# Fitting a minibinder to a CDGSH iron-sulfur domain

How can rigid helices grip a surface made mostly of loops, where charged groups lie close to nonpolar side chains and exposed backbone? This is the problem posed by a site on the CDGSH iron-sulfur domain-containing protein of a Chloroflexota bacterium. All structures and binding effects here are computed, not measured.

Target sequence: MAEITINANGPILISTEGLSLKANDGSTIPNPKGSMAALCRCGQSDMKPFCDGSHKACGFEHNPSTA

Starting binder, 87 residues: SLRRRIRRKKRRVKRLARRIIRRIRRAIRRAKRSGKVSPEVIRRLERKLRSGKAMLKYVGWASSLEYVEFVRQKLIALRAKYRAIVQ

The predicted pose of the binder on its target:
């Protein structure tokens, strides 16, 4: 079973082992390391869909904790 | 060999990234020195500098021609974006 972590105030972290990232037109989006990807949630990354650290600069706030 | 081709392309794209980073740094220094540029414009440029540094890191980690090319395209877009901020 694959795990996806939603970082507080930051990206979605996903293990990409055995997974393919695809655009809505079916084209494959290449992974940076082939095993992990950090996906933008803040909307401000210049490397969408990947995180480039912009969430820190723009003050993105979302705590996904259910505790 | 494929490994050699990847290394060659990474080297070229790293050079491009470093050049863009350097130019954005210069633009920030110039803007601060002039005293005529709003803090918001400076913050926008600083975000582009952060993005460029992230792209350089991603090139360093790259292990495929496809991903190096993906980062190269993002660098070209970044160059256009920072230039639009200063003009």
């Amino acid at each position: 079973m694959a795990e996806i972590t939603i970082n507080a105030n930051g990206p979605i972290l996903i293990s990409t082992e055995g997974l393919s990232l695809k655009a809505n037109d079916g084209s494959t989006i290449p992974n940076p390391k082939g095993s992990m990807a950090a996906l933008c949630r803040c909307g401000q990354s210049d490397m969408k869909p990947f995180c480039d650290g912009s969430h820190k600069a723009c003050g993105f706030e979302h705590n996904p904790s259910t505790a | 060999s494929l490994r050699r081709r990847i290394r060659r392309k990474k080297r070229r794209v790293k050079r491009l990234a470093r050049r863009i980073i350097r130019r954005i740094r210069r633009a920030i220094r110039r803007a601060k020195r002039s005293g005529k540029v709003s803090p918001e414009v400076i913050r926008r440029l600083e975000r582009k500098l952060r993005s460029g540094k992230a792209m350089l890191k991603y090139v360093g980690w790259a292990s495929s021609l496809e991903y190096v090319e993906f980062v190269r395209q993002k660098l070209i877009a970044l160059r256009a974006k920072y230039r639009a901020i200063v003009q």

The binder meets the target with helices 2 and 3. Each mutant is made from the best design so far and compared with it, and replacements carry forward only where stated.

1. What do R47F in helix 2 and F70Y in helix 3 do together? Result: Predicted affinity decreases. Binder R47 originally rests on target A57, and binder F70 on target P30, M47 and F50. The mutant has no reliable pose. A hydroxyl may be unwelcome in that nonpolar patch, but the two effects cannot be separated.

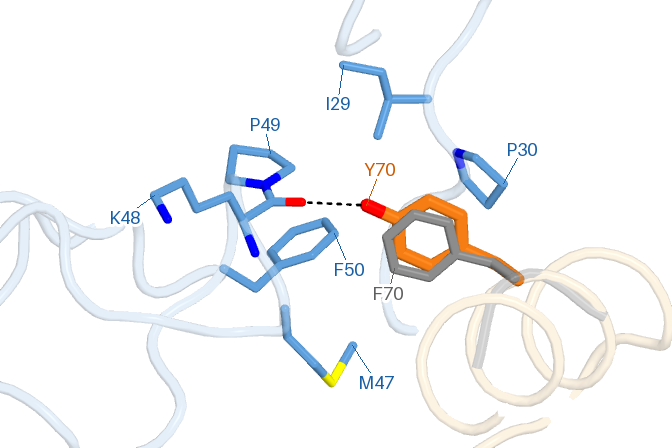
F70Y near target P30, M47 and F50, with the old side chain gray, the new one orange and target residues blue. Only one of the repeated predictions is pictured each time, with dashes for its possible hydrogen bonds; a bond that most other predictions lack is treated as absent in the text.

2. How does R47P fare alongside L78I in helix 3? Result: Predicted binding is about the same. Proline gives up the contact with target A57 and only grazes target D46, while isoleucine keeps leucine's packing on that aspartate. The arginine thus seems dispensable here.

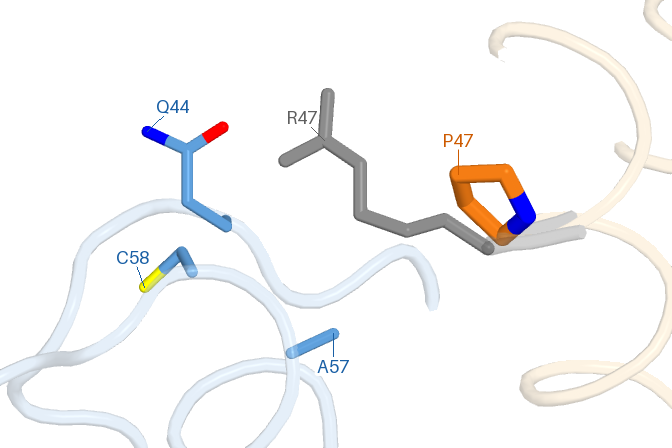
R47P with target Q44, A57 and C58.

3. What follows from A54Y and M55K, both in helix 2? Result: The pair is strongly disfavored by the calculation. Binder A54 sits against target D52, and binder M55 against target D46 and M47; the mutant cannot be placed with confidence. Tyrosine may overfill alanine's space, or lysine may be a poor substitute for methionine's nonpolar packing, despite the nearby acid.

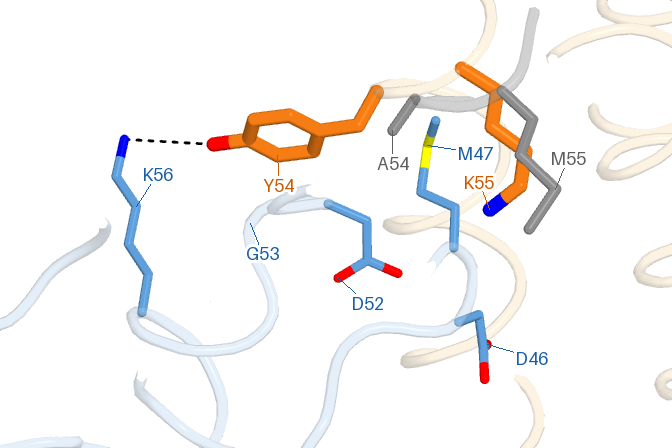
A54Y and M55K with target D46, M47 and D52.

4. Suppose helix 3 takes two glutamates, Y67E and L78E? Result: There is a large predicted loss. Binder Y67 had covered target P30, N31 and P32, and binder L78 had touched target D46. No dependable pose emerges. Plausibly, one replacement removes a ring suited to prolines while the other sets two negative charges together.

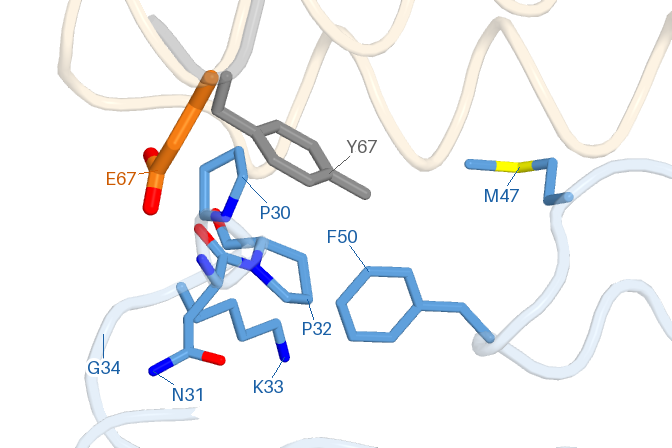
Y67E, laid onto the earlier design's pose, with target P30, N31 and P32.

5. What is the effect of K48H alone, in helix 2? Result: The mutant is predicted to bind more weakly. Binder K48 packs against target D46 and forms a salt bridge with it. The new arrangement is uncertain, but histidine is shorter and mostly uncharged, so it probably cannot maintain that pairing.

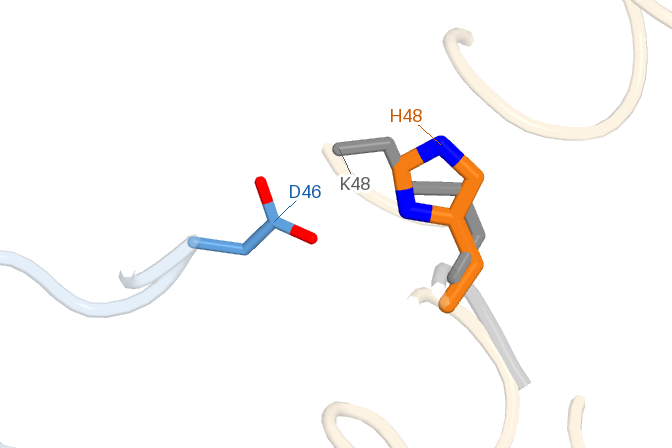
K48H beside target D46.

6. How do F70L and L78N, both in helix 3, compare with the best design so far? Result: They make a poorer predicted binder. Its contacts cannot be assigned reliably. Leucine may cover target P30, M47 and F50 less fully than the phenyl ring, and asparagine offers target D46 less nonpolar surface than binder L78 does. Either could contribute.

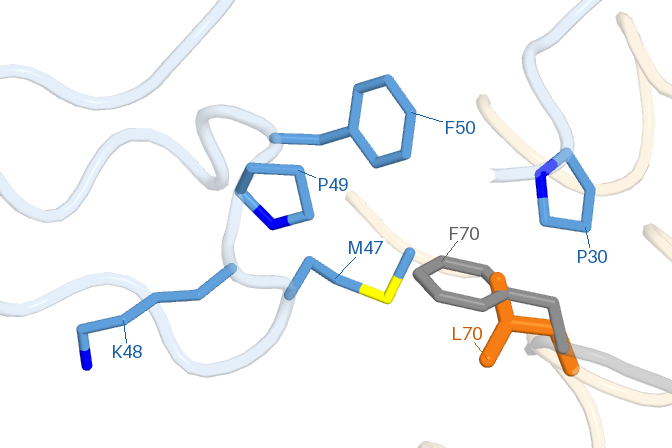
F70L with target P30, M47 and F50.

7. What does K74M in helix 3 change? Result: It brings a predicted loss. Binder K74 lies along target M47 and donates a hydrogen bond to the backbone of target K48. Methionine offers a similar flexible chain without the donor, a likely explanation, though there is no trustworthy pose to confirm it.

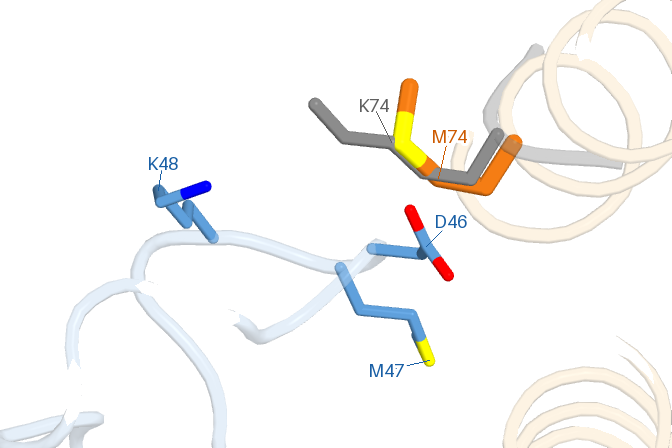
K74M with target D46, M47 and K48.

8. Does K81R, farther along helix 3, make a difference? Result: Predicted affinity is essentially unchanged. Lysine and arginine each form a salt bridge with target D46, suggesting that either shape of positive group serves here.

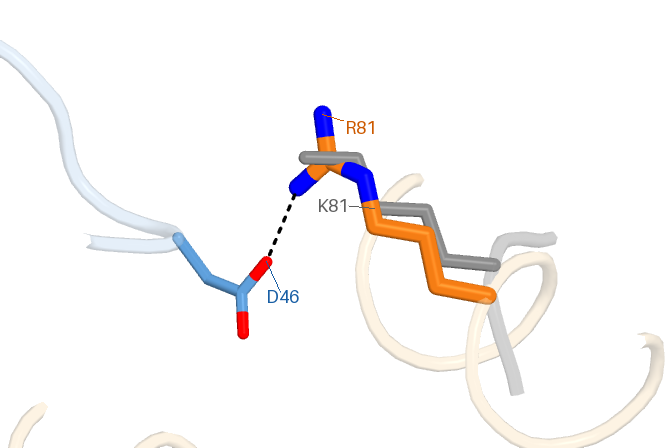
K81R beside target D46.

9. What happens with R50Y in helix 2? Result: The calculation has no clear preference. Both side chains lie against target G53. Glycine leaves its backbone accessible, and an aromatic ring apparently covers it about as well as arginine does.

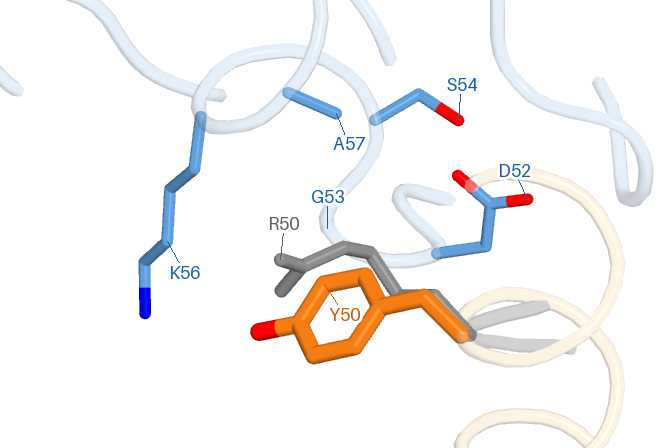
R50Y with target D52, G53 and A57.

10. What comes of pairing A62T, in the loop between helices 2 and 3, with L78Q? Result: Predicted binding stays about level. Alanine hardly reaches target P32, whereas threonine hydrogen-bonds to its backbone, and binder Y67 gains contact with target F50. Glutamine, however, keeps little of leucine's contact with target D46. These effects may cancel, or each may be small.

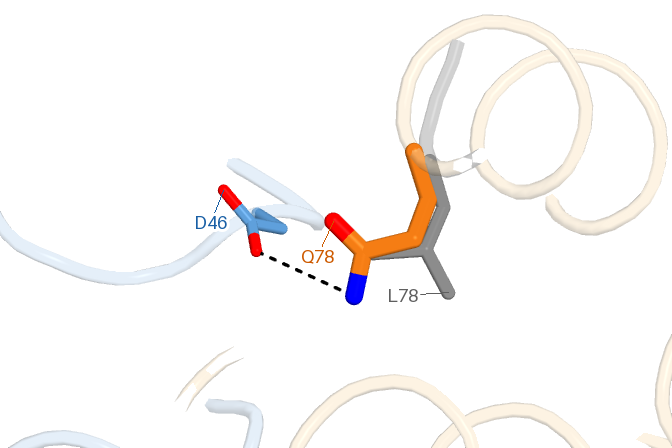
L78Q beside target D46.

11. How does the design respond to S51R in helix 2? Result: Predicted affinity decreases sharply. Binder S51 hydrogen-bonds to both target D46 and D52. Arginine might seem a natural partner for two acids, but no convincing pose is found. It is probably too large for the space serine occupies.

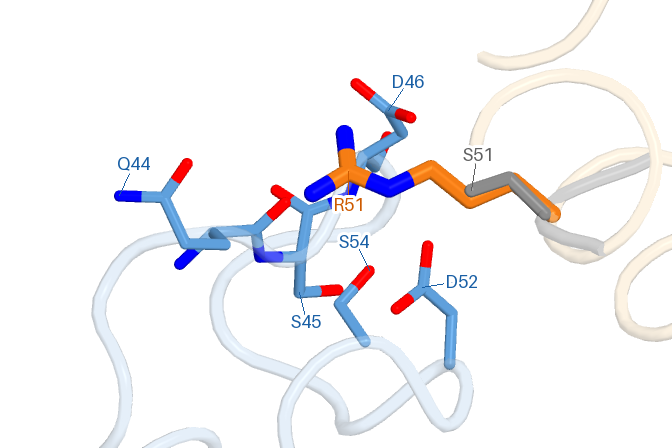
S51R, laid onto the earlier design's pose, with target D46, D52 and S54.

12. What if Y67F removes a hydroxyl from helix 3? Result: The mutant is predicted to bind much more tightly and becomes the best design so far. The ring keeps its contacts with target P30, N31 and P32 and adds target F50. Without a polar group to accommodate, it presumably settles more comfortably into this largely nonpolar patch. Y67F carries forward.

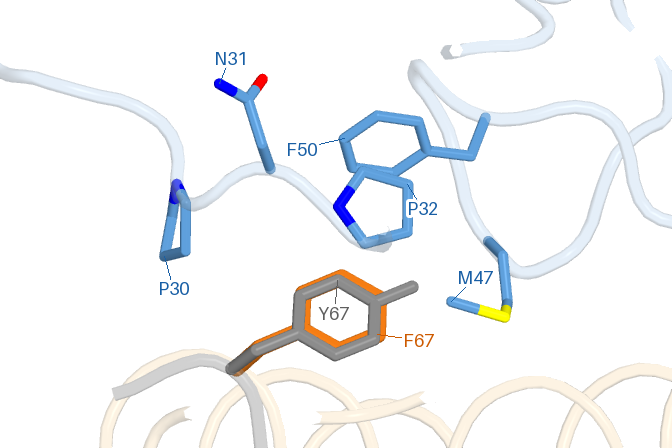
Y67F with target P30, N31, P32 and F50.

13. On this background, what does S51N do? Result: It gives a far poorer predicted binder. Asparagine retains the hydrogen bonds to target D46 and D52, adds one to target S54 and packs against target D52, but binder L78 loses contact with target D46. As with arginine, extra bulk may disturb the surrounding fit. More hydrogen bonds need not mean a better interface.

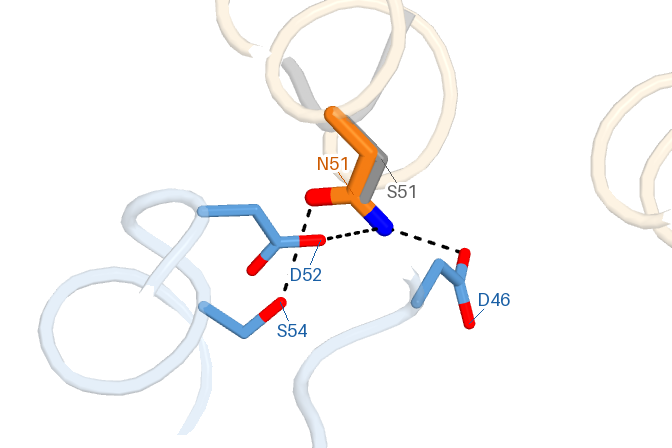
S51N with target D46, D52 and S54.

14. What is the consequence of one extra carbon in helix 3, V71L? Result: The replacement is disfavored by the calculation. Both side chains only brush target M47, but neighboring binder F70 loses its packing on that methionine. Leucine may therefore act indirectly, by nudging the ring.

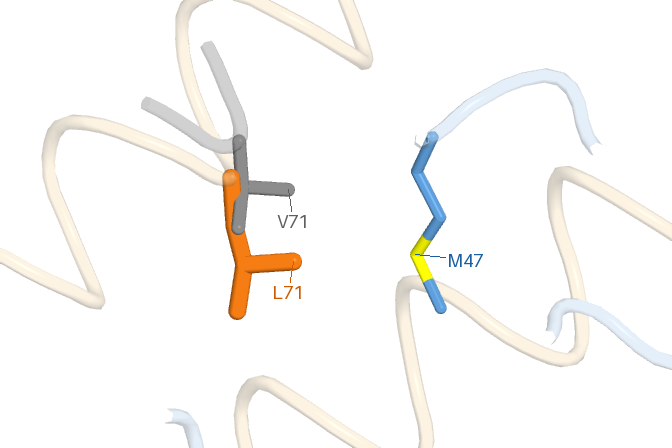
V71L near target M47.

15. What about W61D at the end of helix 2, with S63E in the following loop? Result: Predicted affinity increases, and both replacements join the best design so far. Aspartate touches target K33 as tryptophan did, and glutamate reaches the same lysine where serine had no stable contact. Binder R50 loses a contact with target A57. Charge complementarity is a plausible reason for the gain, although no salt bridge is seen and neither replacement is tested alone.

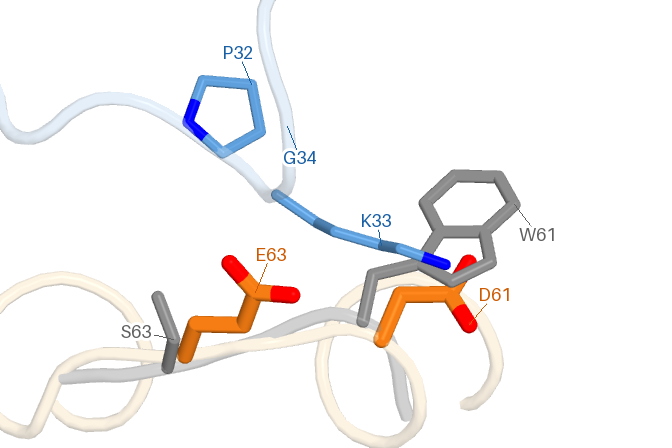
W61D and S63E with target P32, K33 and G34.

16. Does R25K in helix 1 matter? Result: There is no appreciable predicted gain or loss. Neither residue makes lasting contact with the target, and the positive charge is preserved.

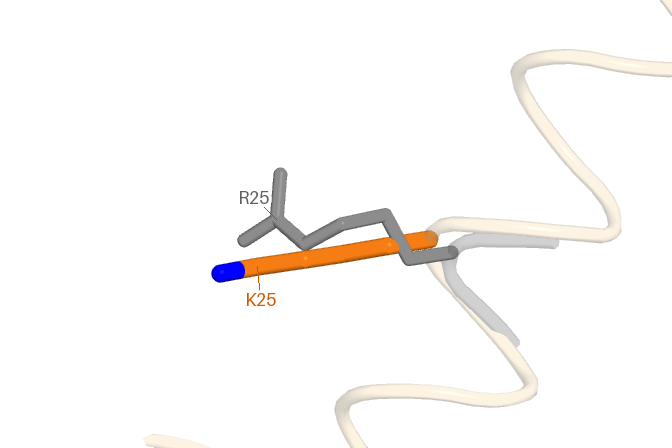
R25K, with no target residue close enough to draw.

17. And K14I, which removes a charge from helix 1? Result: Predicted affinity holds roughly steady. Neither lysine nor isoleucine engages the target, which probably explains why so different a side chain has so little effect.

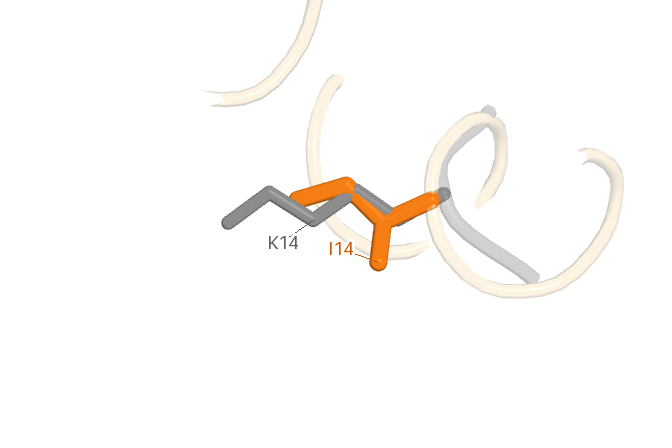
K14I, with no target residue within drawing range.

18. How does F67Y combined with L78N fare? Result: This mutant is predicted to bind far more weakly. Binder F67 by now also touches target M47; tyrosine loses that contact while keeping target P30, N31, P32 and F50. Asparagine retains little of leucine's packing on target D46. Mutant 12 points to the restored hydroxyl as a major cause, though L78N may contribute.

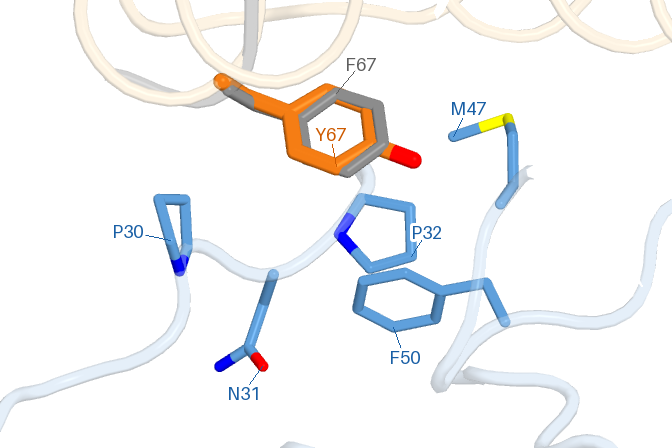
F67Y with target P30, P32, M47 and F50.

19. What does a larger ring, F70W, do in helix 3? Result: It causes a large predicted loss. Tryptophan keeps the contacts with target P30, M47 and F50 and adds target I29 and P49, but binder K74 loses its hydrogen bond to the backbone of target K48. Together with K74M, this suggests that the bond is worth more than the added packing.

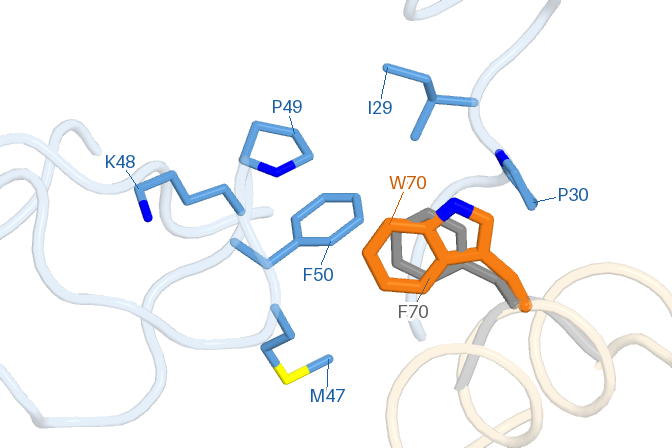
F70W with target I29, P30, M47, K48, P49 and F50.

The best design overall is mutant 15, carrying W61D, S63E and Y67F. It is a far better predicted binder than the start, and its interface is modelled with confidence.

Final sequence: SLRRRIRRKKRRVKRLARRIIRRIRRAIRRAKRSGKVSPEVIRRLERKLRSGKAMLKYVGDAESLEFVEFVRQKLIALRAKYRAIVQ

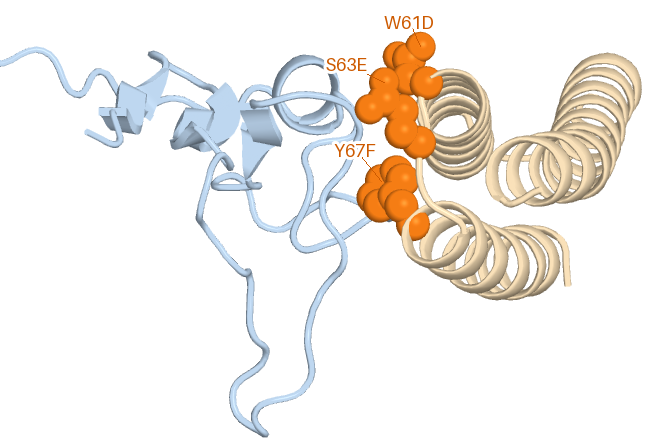
The final complex, with the target pale blue, the binder pale orange and the side chains from W61D, S63E and Y67F as orange spheres.

What does this target want from a binder? The predictions favor phenylalanines at binder positions 67 and 70, over target P30, M47 and F50. Beside them, binder M55 and Y58 pack against target M47, while binder Y58 and K74 hydrogen-bond to the backbone of target C51 and K48, respectively. Target D46 is best met by a small serine at binder position 51, lysine at 48 and either lysine or arginine at 81. Near target K33, acids at binder positions 61 and 63 are favored as a pair.

The calculations disfavor a hydroxyl on binder ring 67, extra bulk at 51, 70 or 71, and loss of the lysine amine at 48 or 74. Bulk at binder position 54 and charge at 55 are disfavored together. Across this site, the predictions favor side chains that fit without disturbing their neighbors over those that simply make more contacts.